# Substitutions in a minibinder against a Bacillota acetyltransferase

The target is an acetyltransferase from Bacillota: MGINDEREIKLTTDRLILREFNENDFVAVHAYASDIENIKYMIWGPNSEDDTVEFLVECIENANKNPRKQYDFAVTLKDTGNVIGGCGIYLNDTLDEAMLGWVLHKNYWKKGYMTEVGKELVRFAFEELKLHRLYATCDAENYGSYRVMENIGMRREGHAIKNRKVVGYKDEYHDELFYGILKEEWNEKQNK

The starting minibinder is: MDEELKRGFLESLGELALYDPELAEEHIRYFLEIGALTEEDRREMERYAEEFRREAGGRYLEPEAEAIREFAKFIALIQFVLLDRAFRRAQEQ

Here is the predicted structure of the unmutated complex.
Amino acid sequence: MGINDEREIKLTTDRLILREFNENDFVAVHAYASDIENIKYMIWGPNSEDDTVEFLVECIENANKNPRKQYDFAVTLKDTGNVIGGCGIYLNDTLDEAMLGWVLHKNYWKKGYMTEVGKELVRFAFEELKLHRLYATCDAENYGSYRVMENIGMRREGHAIKNRKVVGYKDEYHDELFYGILKEEWNEKQNK
Amino acid sequence: MDEELKRGFLESLGELALYDPELAEEHIRYFLEIGALTEEDRREMERYAEEFRREAGGRYLEPEAEAIREFAKFIALIQFVLLDRAFRRAQEQ
């Protein structure tokens, strides 16, 4: 059985469609998730084939939960349908705050795609999920990721010193940056 | 049992059977042994396999066949895990 159509979410931007993952996405997801250079600043991966299977199983199952607390979307090019990455919204237990996350295949970096994704995730979270607050974190050396956080309107809220190891630099501890945005801040920007 | 999930699994096994019939047999046998599927379901899988064989038309070249086999293998594995979890949840209630 596939995903229930009544719950299927499809978000559209200028160049992208963000849609539910399905079993046909294995090859595209594994391509970026198993590549250490693609995910060097992440705390997960590199994926084995079994890891990518489990990720897709979880995405499919979570899409059918009620209440839904985990939203994972395939990032696809509107003109080709090709999957170029993934993104998500991960709610807390009280359903009023969520963490945002994203990963893009390295061939698609520095083209504004992730900012485009981030803006639509913020809109969906505040307008449709009715959340109070969103946050995101990244490795302090991940310039691309925190520039996206700033470009989508998030404020830096913290800097944790050497608090984690990341996949690409396992012999050293890295700093973590914390960004946040409130619904009222979003609403003020929409009134302009 | 969720009929759309069962159909998706049987369809994926039909495709897998073209490239790796032993693995497809292992997958269907598991569900037959635990009672989640029936011999009628096995026959349905076999009908999908015959249909898919006709569509493939012998496009069985080594480099392209390897990629297609891996794709079919992992689609079937995802469907296997989804069906197994759904069956286990139904039994726990």

All structures and effects on binding described here are predicted by computation, and none has been measured.

## The helix facing target E23 and V53

Candidate 1 combines K6I in binder helix 1 with I75S in helix 4. K6 has no steady contact with the target, whereas I75 rests against target E23 and N24. The pair is predicted to diminish binding sharply, so the starting design remains the reference, the best design so far and the parent of the next candidate. No reliable bound arrangement emerges. Serine may be too small to cover the surface that isoleucine covers, although K6I could also contribute.

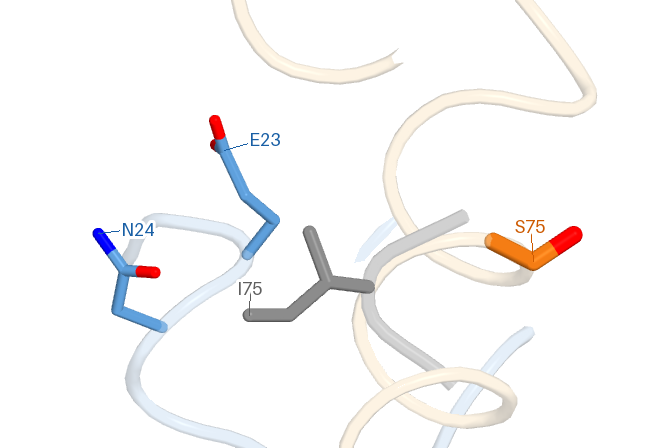
I75S overlaid on the reference pose, with the old side chain in gray, the new one in orange, and target E23 and N24 in blue. Here and below, any dashes link polar atoms that lie close in one sampled model; the discussion ignores those that don't recur across predictions.

Candidate 2 carries A67E and F74Y, both in helix 4. A67 makes no lasting contact, while F74 lies against target F26 and E49. These substitutions are predicted to boost binding, and both enter the reference. Y74 keeps the old contacts and adds target V53, while E67 remains unengaged. The extra reach of tyrosine plausibly helps, even though binder R85 loses its salt bridge to target E54 and its contact with V57.

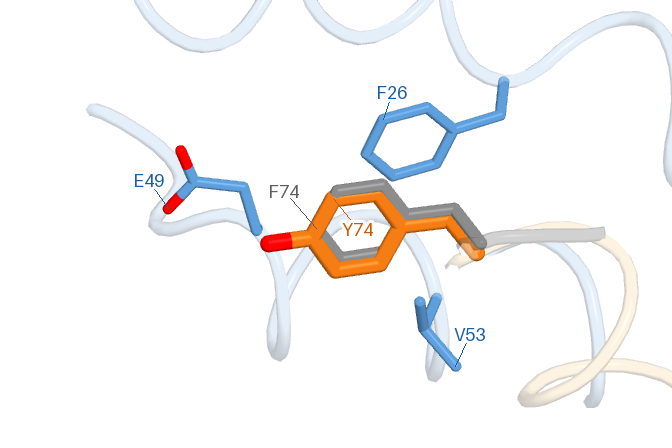
F74Y beside target F26, E49 and V53.

Candidate 3 introduces F71S and I78Y. In the reference, F71 touches target V27, and I78 sits among target E23, V53, L56 and V57. Predicted binding is greatly diminished, and the reference stands. The binder cannot be placed with confidence. Tyrosine may crowd a site suited to isoleucine, while serine gives up an aromatic contact, and either could account for the loss.

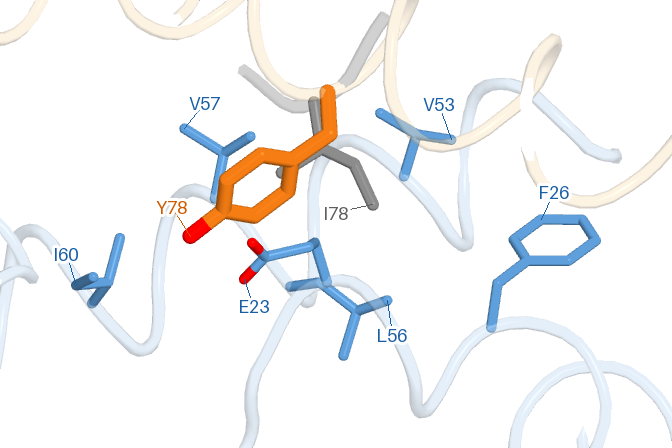
I78Y among target E23, F26, V53, L56, V57 and I60.

Candidate 4 pairs T38S, in a loop without steady target contact, with Y74F, which removes the hydroxyl from the ring touching target F26, E49 and V53. This combination is predicted to diminish binding and is dropped. F74 loses target V53, although binder R85 regains V57. Tyrosine has now outperformed phenylalanine in two comparisons with different accompanying substitutions, which suggests that the hydroxyl matters.

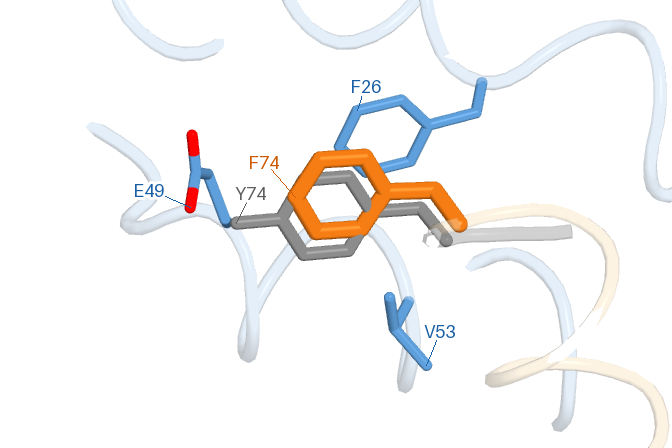
Y74F next to target F26, E49 and V53.

## The hydrophobic patch around target V57

Candidate 5 makes I75L and L82F. I75 contacts target E23 and N24, and L82, two helical turns along, meets target V57, I60 and E61. The prediction is for much diminished binding, so neither substitution is kept. There is no dependable model of the complex. Both new residues remain hydrophobic, so shape or size probably matters at one or both sites.

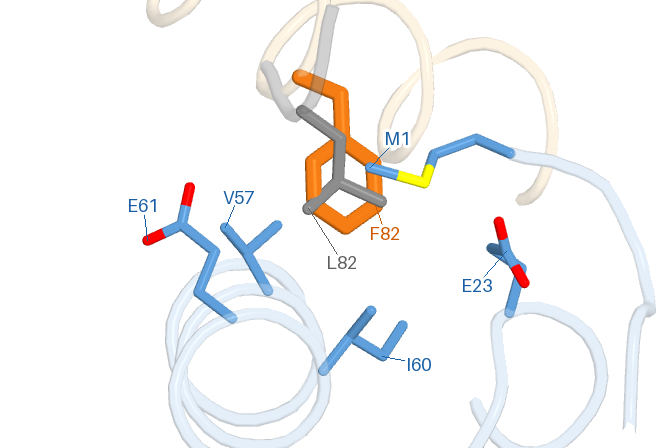
L82F with nearby target residues, including V57, I60 and E61.

Candidate 6 combines I78M with R85K. I78 nestles against target E23, V53, L56 and V57, while R85 forms a salt bridge with target E61. Together they are predicted to diminish binding severely, leaving the reference unchanged. The bound position is uncertain, so contacts cannot explain the result. Methionine is more flexible than isoleucine, and lysine keeps arginine's charge without its broad hydrogen-bonding group.

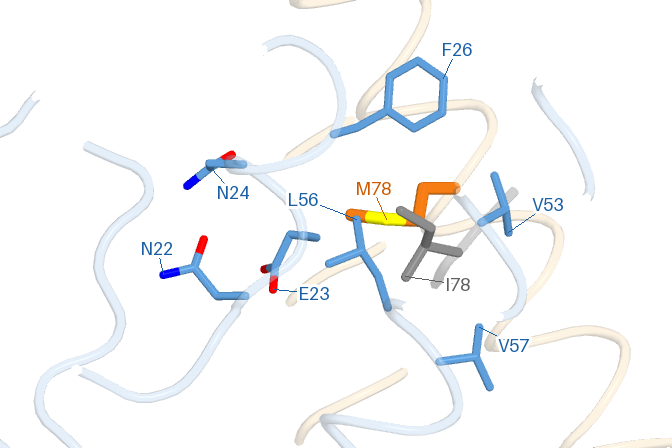
I78M near target residues including E23, V53, L56 and V57.

Candidate 7 carries Y74V and R85Y, replacing the ring against target F26, E49 and V53 and the arginine paired with target E61. Modelled binding diminishes steeply, and the candidate is set aside. No convincing complex forms. Valine probably cannot span the surface that tyrosine covers, and a neutral tyrosine at position 85 cannot form a salt bridge.

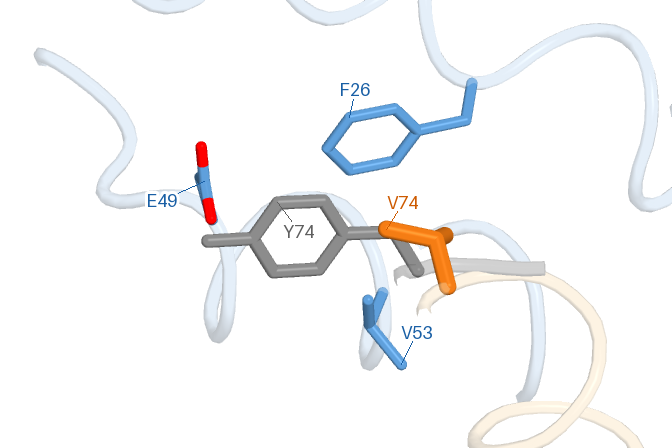
Y74V opposite target F26, E49 and V53.

Candidate 8 joins I75S to I78F. Both isoleucines touch target E23, with I75 also meeting N24 and I78 meeting V53, L56 and V57. The pair is predicted to diminish binding greatly and is not retained. With no trustworthy placement, one can infer only that adding bulk at position 78 and removing it a turn away do not balance out.

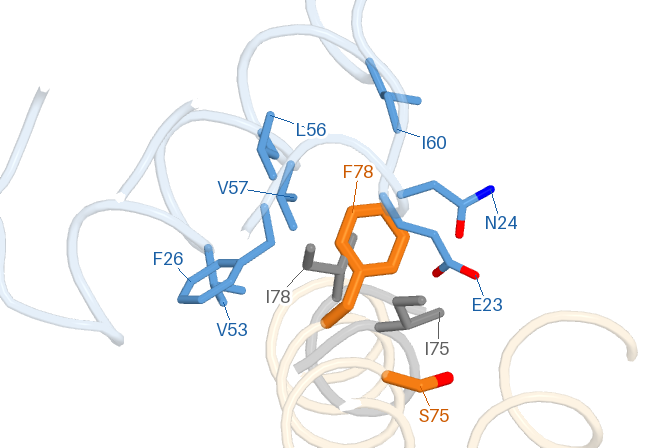
I78F and I75S with target residues including E23, N24, V53, L56 and V57.

Candidate 9 again contains I78F, now with V81I. The original I78 and V81 both lean on target V57, and I78 also reaches E23, V53 and L56. Binding is expected to diminish sharply, so the reference holds. The binder again lacks a well-defined position. Two larger side chains may overfill the space around target V57, and the recurring losses suggest that position 78 is selective.

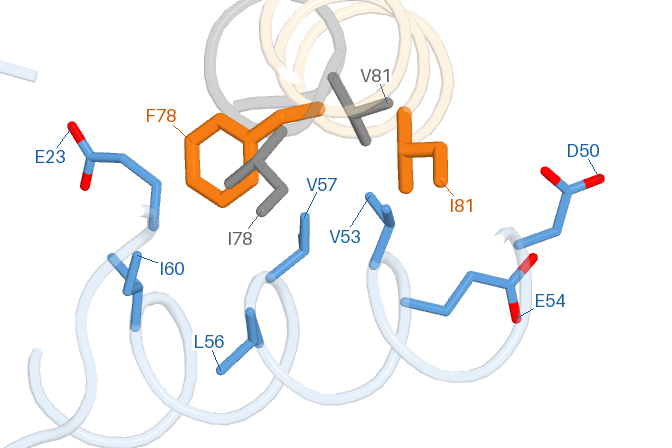
I78F and V81I facing target residues including V53, L56, V57 and I60.

Candidate 10 makes V81S and R85F, altering the valine on target V57 and the arginine that bridges to target E61. It is predicted to diminish binding by a wide margin and is discarded. Here the modelled contacts are informative: S81 still touches target V57, and F85 lies against V57 and E61, but the salt bridge is gone. Binder E70 also comes close to the like-charged target E49. Poorer charge pairing and a polar serine on a hydrophobic surface are both plausible costs.

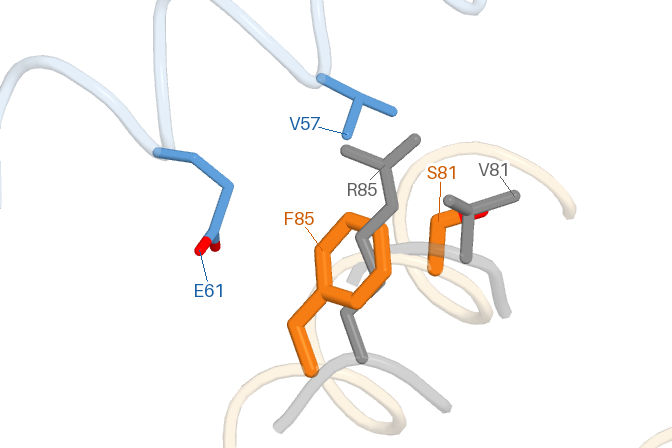
R85F and V81S beside target V57 and E61.

## The edge at target E23, N24 and V27

Candidate 11 introduces I75R and Q79Y. I75 rests on target E23 and N24, and Q79 makes a hydrogen bond to E23. Predicted binding is boosted, and this candidate becomes the reference. R75 lies along target E23 and hydrogen-bonds to N24. Y79 preserves the hydrogen bond to target E23 while packing against it and target I3. Elsewhere, target V57 gains contact with binder R85 and loses it with I78. Side chains that both pack and donate hydrogen bonds seem to suit this polar edge, though the credit cannot be divided between them.

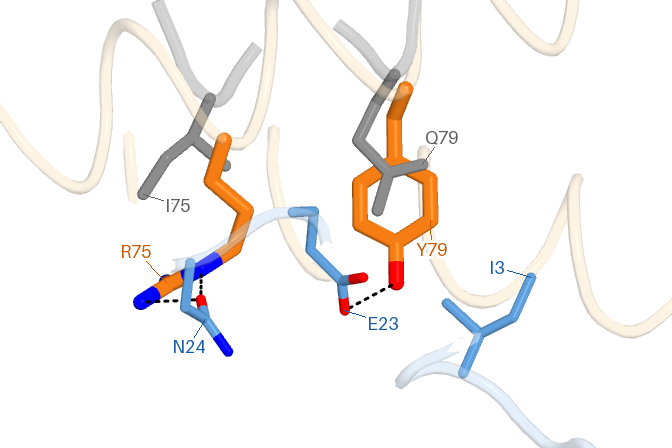
I75R and Q79Y with target I3, E23 and N24.

Candidate 12 pairs G8H in helix 1 with F71T in helix 4. G8 has no stable target contact, and F71 touches target V27. The substitutions are predicted to boost binding, and both are carried forward. H8 stays out of the interface, while T71 meets target N24. Binder E67 now touches target V27, and I78 recovers target V57, although Y79 loses target I3. The smaller threonine may let the helix settle more favorably, but an indirect effect of H8 cannot be excluded.

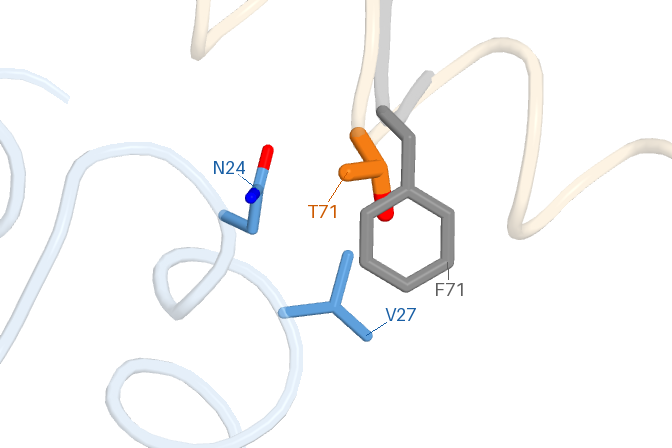
F71T near target N24 and V27.

Candidate 13 carries Y74W and R75Y. Y74 covers target F26, E49 and V53, while R75 touches target E23 and hydrogen-bonds to N24. Computed binding is drastically diminished, and the reference is retained. No clear binding mode is found. Tryptophan may be too broad for its site, and tyrosine at position 75 removes a positive charge beside the acidic target E23.

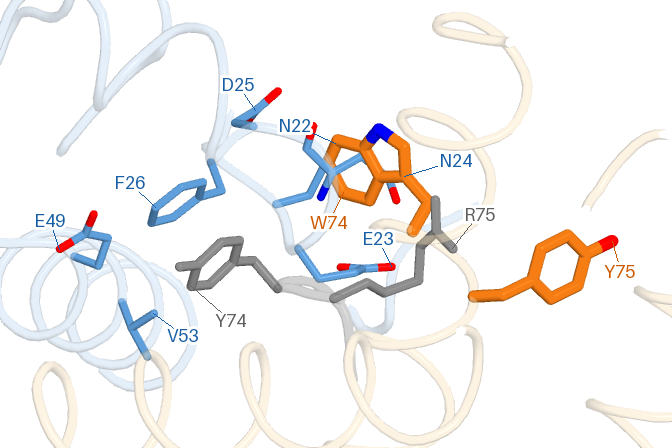
Y74W and R75Y overlaid on the reference pose, near target residues including E23, N24, F26, E49 and V53.

Candidate 14 combines H8R, at a position without steady target contact, with R75I, which replaces the arginine engaging target E23 and N24. The pair is predicted to diminish binding, so H8 and R75 stay. I75 touches both target residues but cannot make the side-chain hydrogen bond, and binder T71 also loses target N24. This supports a role for arginine in the earlier gain, although position 8 changes too.

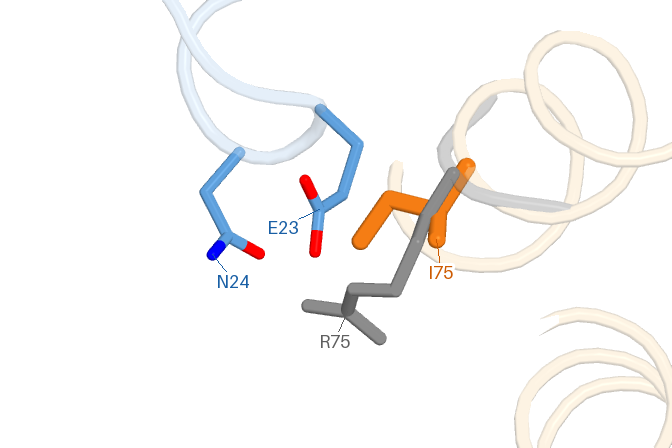
R75I alongside target E23 and N24.

## The central patch and its acidic neighbors

Candidate 15 makes I78N and Y79R. I78 now contacts target E23, L56 and V57, and Y79 both lies against target E23 and hydrogen-bonds to it. Binding is predicted to diminish greatly, and neither substitution survives. The complex cannot be modelled reliably. Burying a polar asparagine against hydrophobic residues is probably costly, and any attraction between R79 and target E23 appears insufficient to compensate.

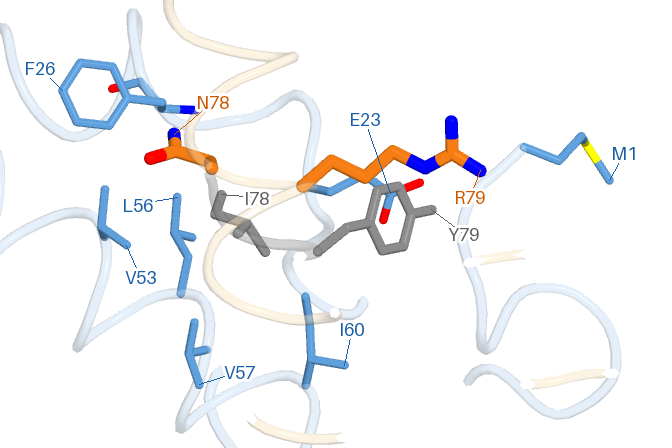
I78N and Y79R overlaid on the reference pose, with target residues including E23, V53, L56 and V57.

Candidate 16 applies I78M and R85K to the current reference. Here I78 touches target E23, L56 and V57, while R85 lies across target V57 and forms salt bridges with E54 and E61. Once more the pair is predicted to diminish binding sharply, and it is rejected. M78 keeps its neighbors and adds target I60. K85 retains target V57 and E61 but loses E54, and binder Y74 loses target V53. The added contact apparently does not repay these losses, and methionine may fit less well despite reaching farther.

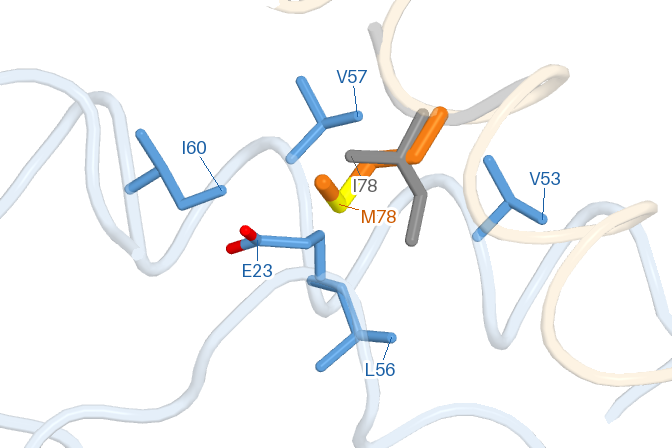
I78M among target E23, V53, L56, V57 and I60.

Candidate 17 introduces E67W and R85T. E67 touches target V27, while R85 spans target E54, V57 and E61. The modelled effect is diminished binding, and the reference is unchanged. W67 still meets target V27, but T85 only grazes target E61. A short, neutral threonine cannot replace either salt bridge, which is the likelier explanation, though the effect of tryptophan is not isolated.

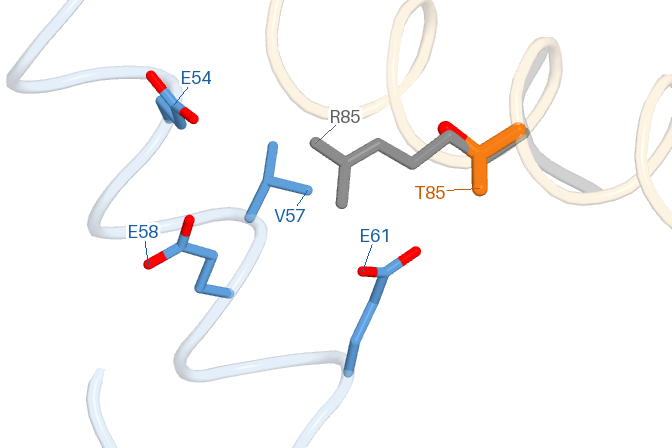
R85T facing target E54, V57, E58 and E61.

## The whole interface

The best design overall is candidate 12, which carries G8H, A67E, F71T, F74Y, I75R and Q79Y. Together these are predicted to boost binding greatly over the starting design, with a confidently modelled interface.

Its sequence is: MDEELKRHFLESLGELALYDPELAEEHIRYFLEIGALTEEDRREMERYAEEFRREAGGRYLEPEAEEIRETAKYRALIYFVLLDRAFRRAQEQ

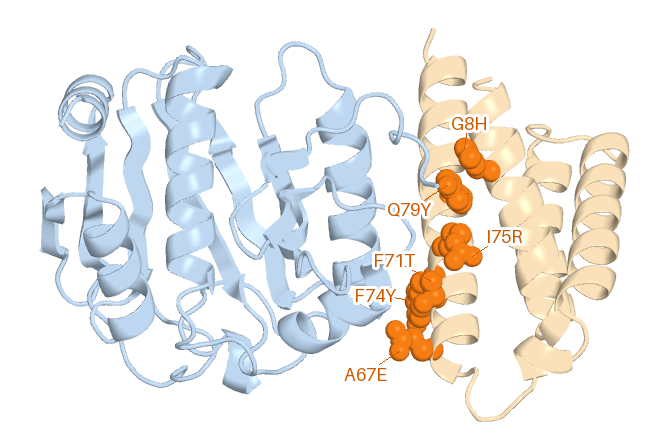
The final complex, with the target in pale blue, the binder in pale orange and the side chains that differ from the start as orange spheres.

The predictions favor a binder that presents helix 4 with a hydrophobic center and polar flanks. In the center, binder L77, I78, V81 and L82 cover target V53, L56, V57 and I60, and aliphatic side chains of their present size appear to suit this surface. Isoleucine is the safest choice at position 78. Aromatic, flexible and polar replacements all accompany large predicted losses, though always alongside a second interface substitution.

On one flank, the predictions favor tyrosine at position 74 against target F26, E49 and V53. They also favor side chains that both pack and hydrogen-bond, as binder R75 and Y79 do at target E23 and N24, with room for a small threonine at position 71. On the other flank, binder R85 pairs with target E54 and E61, supported by the untested binder R89 at E61. The changes to avoid, as far as paired substitutions can show, are extra bulk in the center, serine at 75 or 81, valine or tryptophan at 74, and replacement of R85, even by lysine.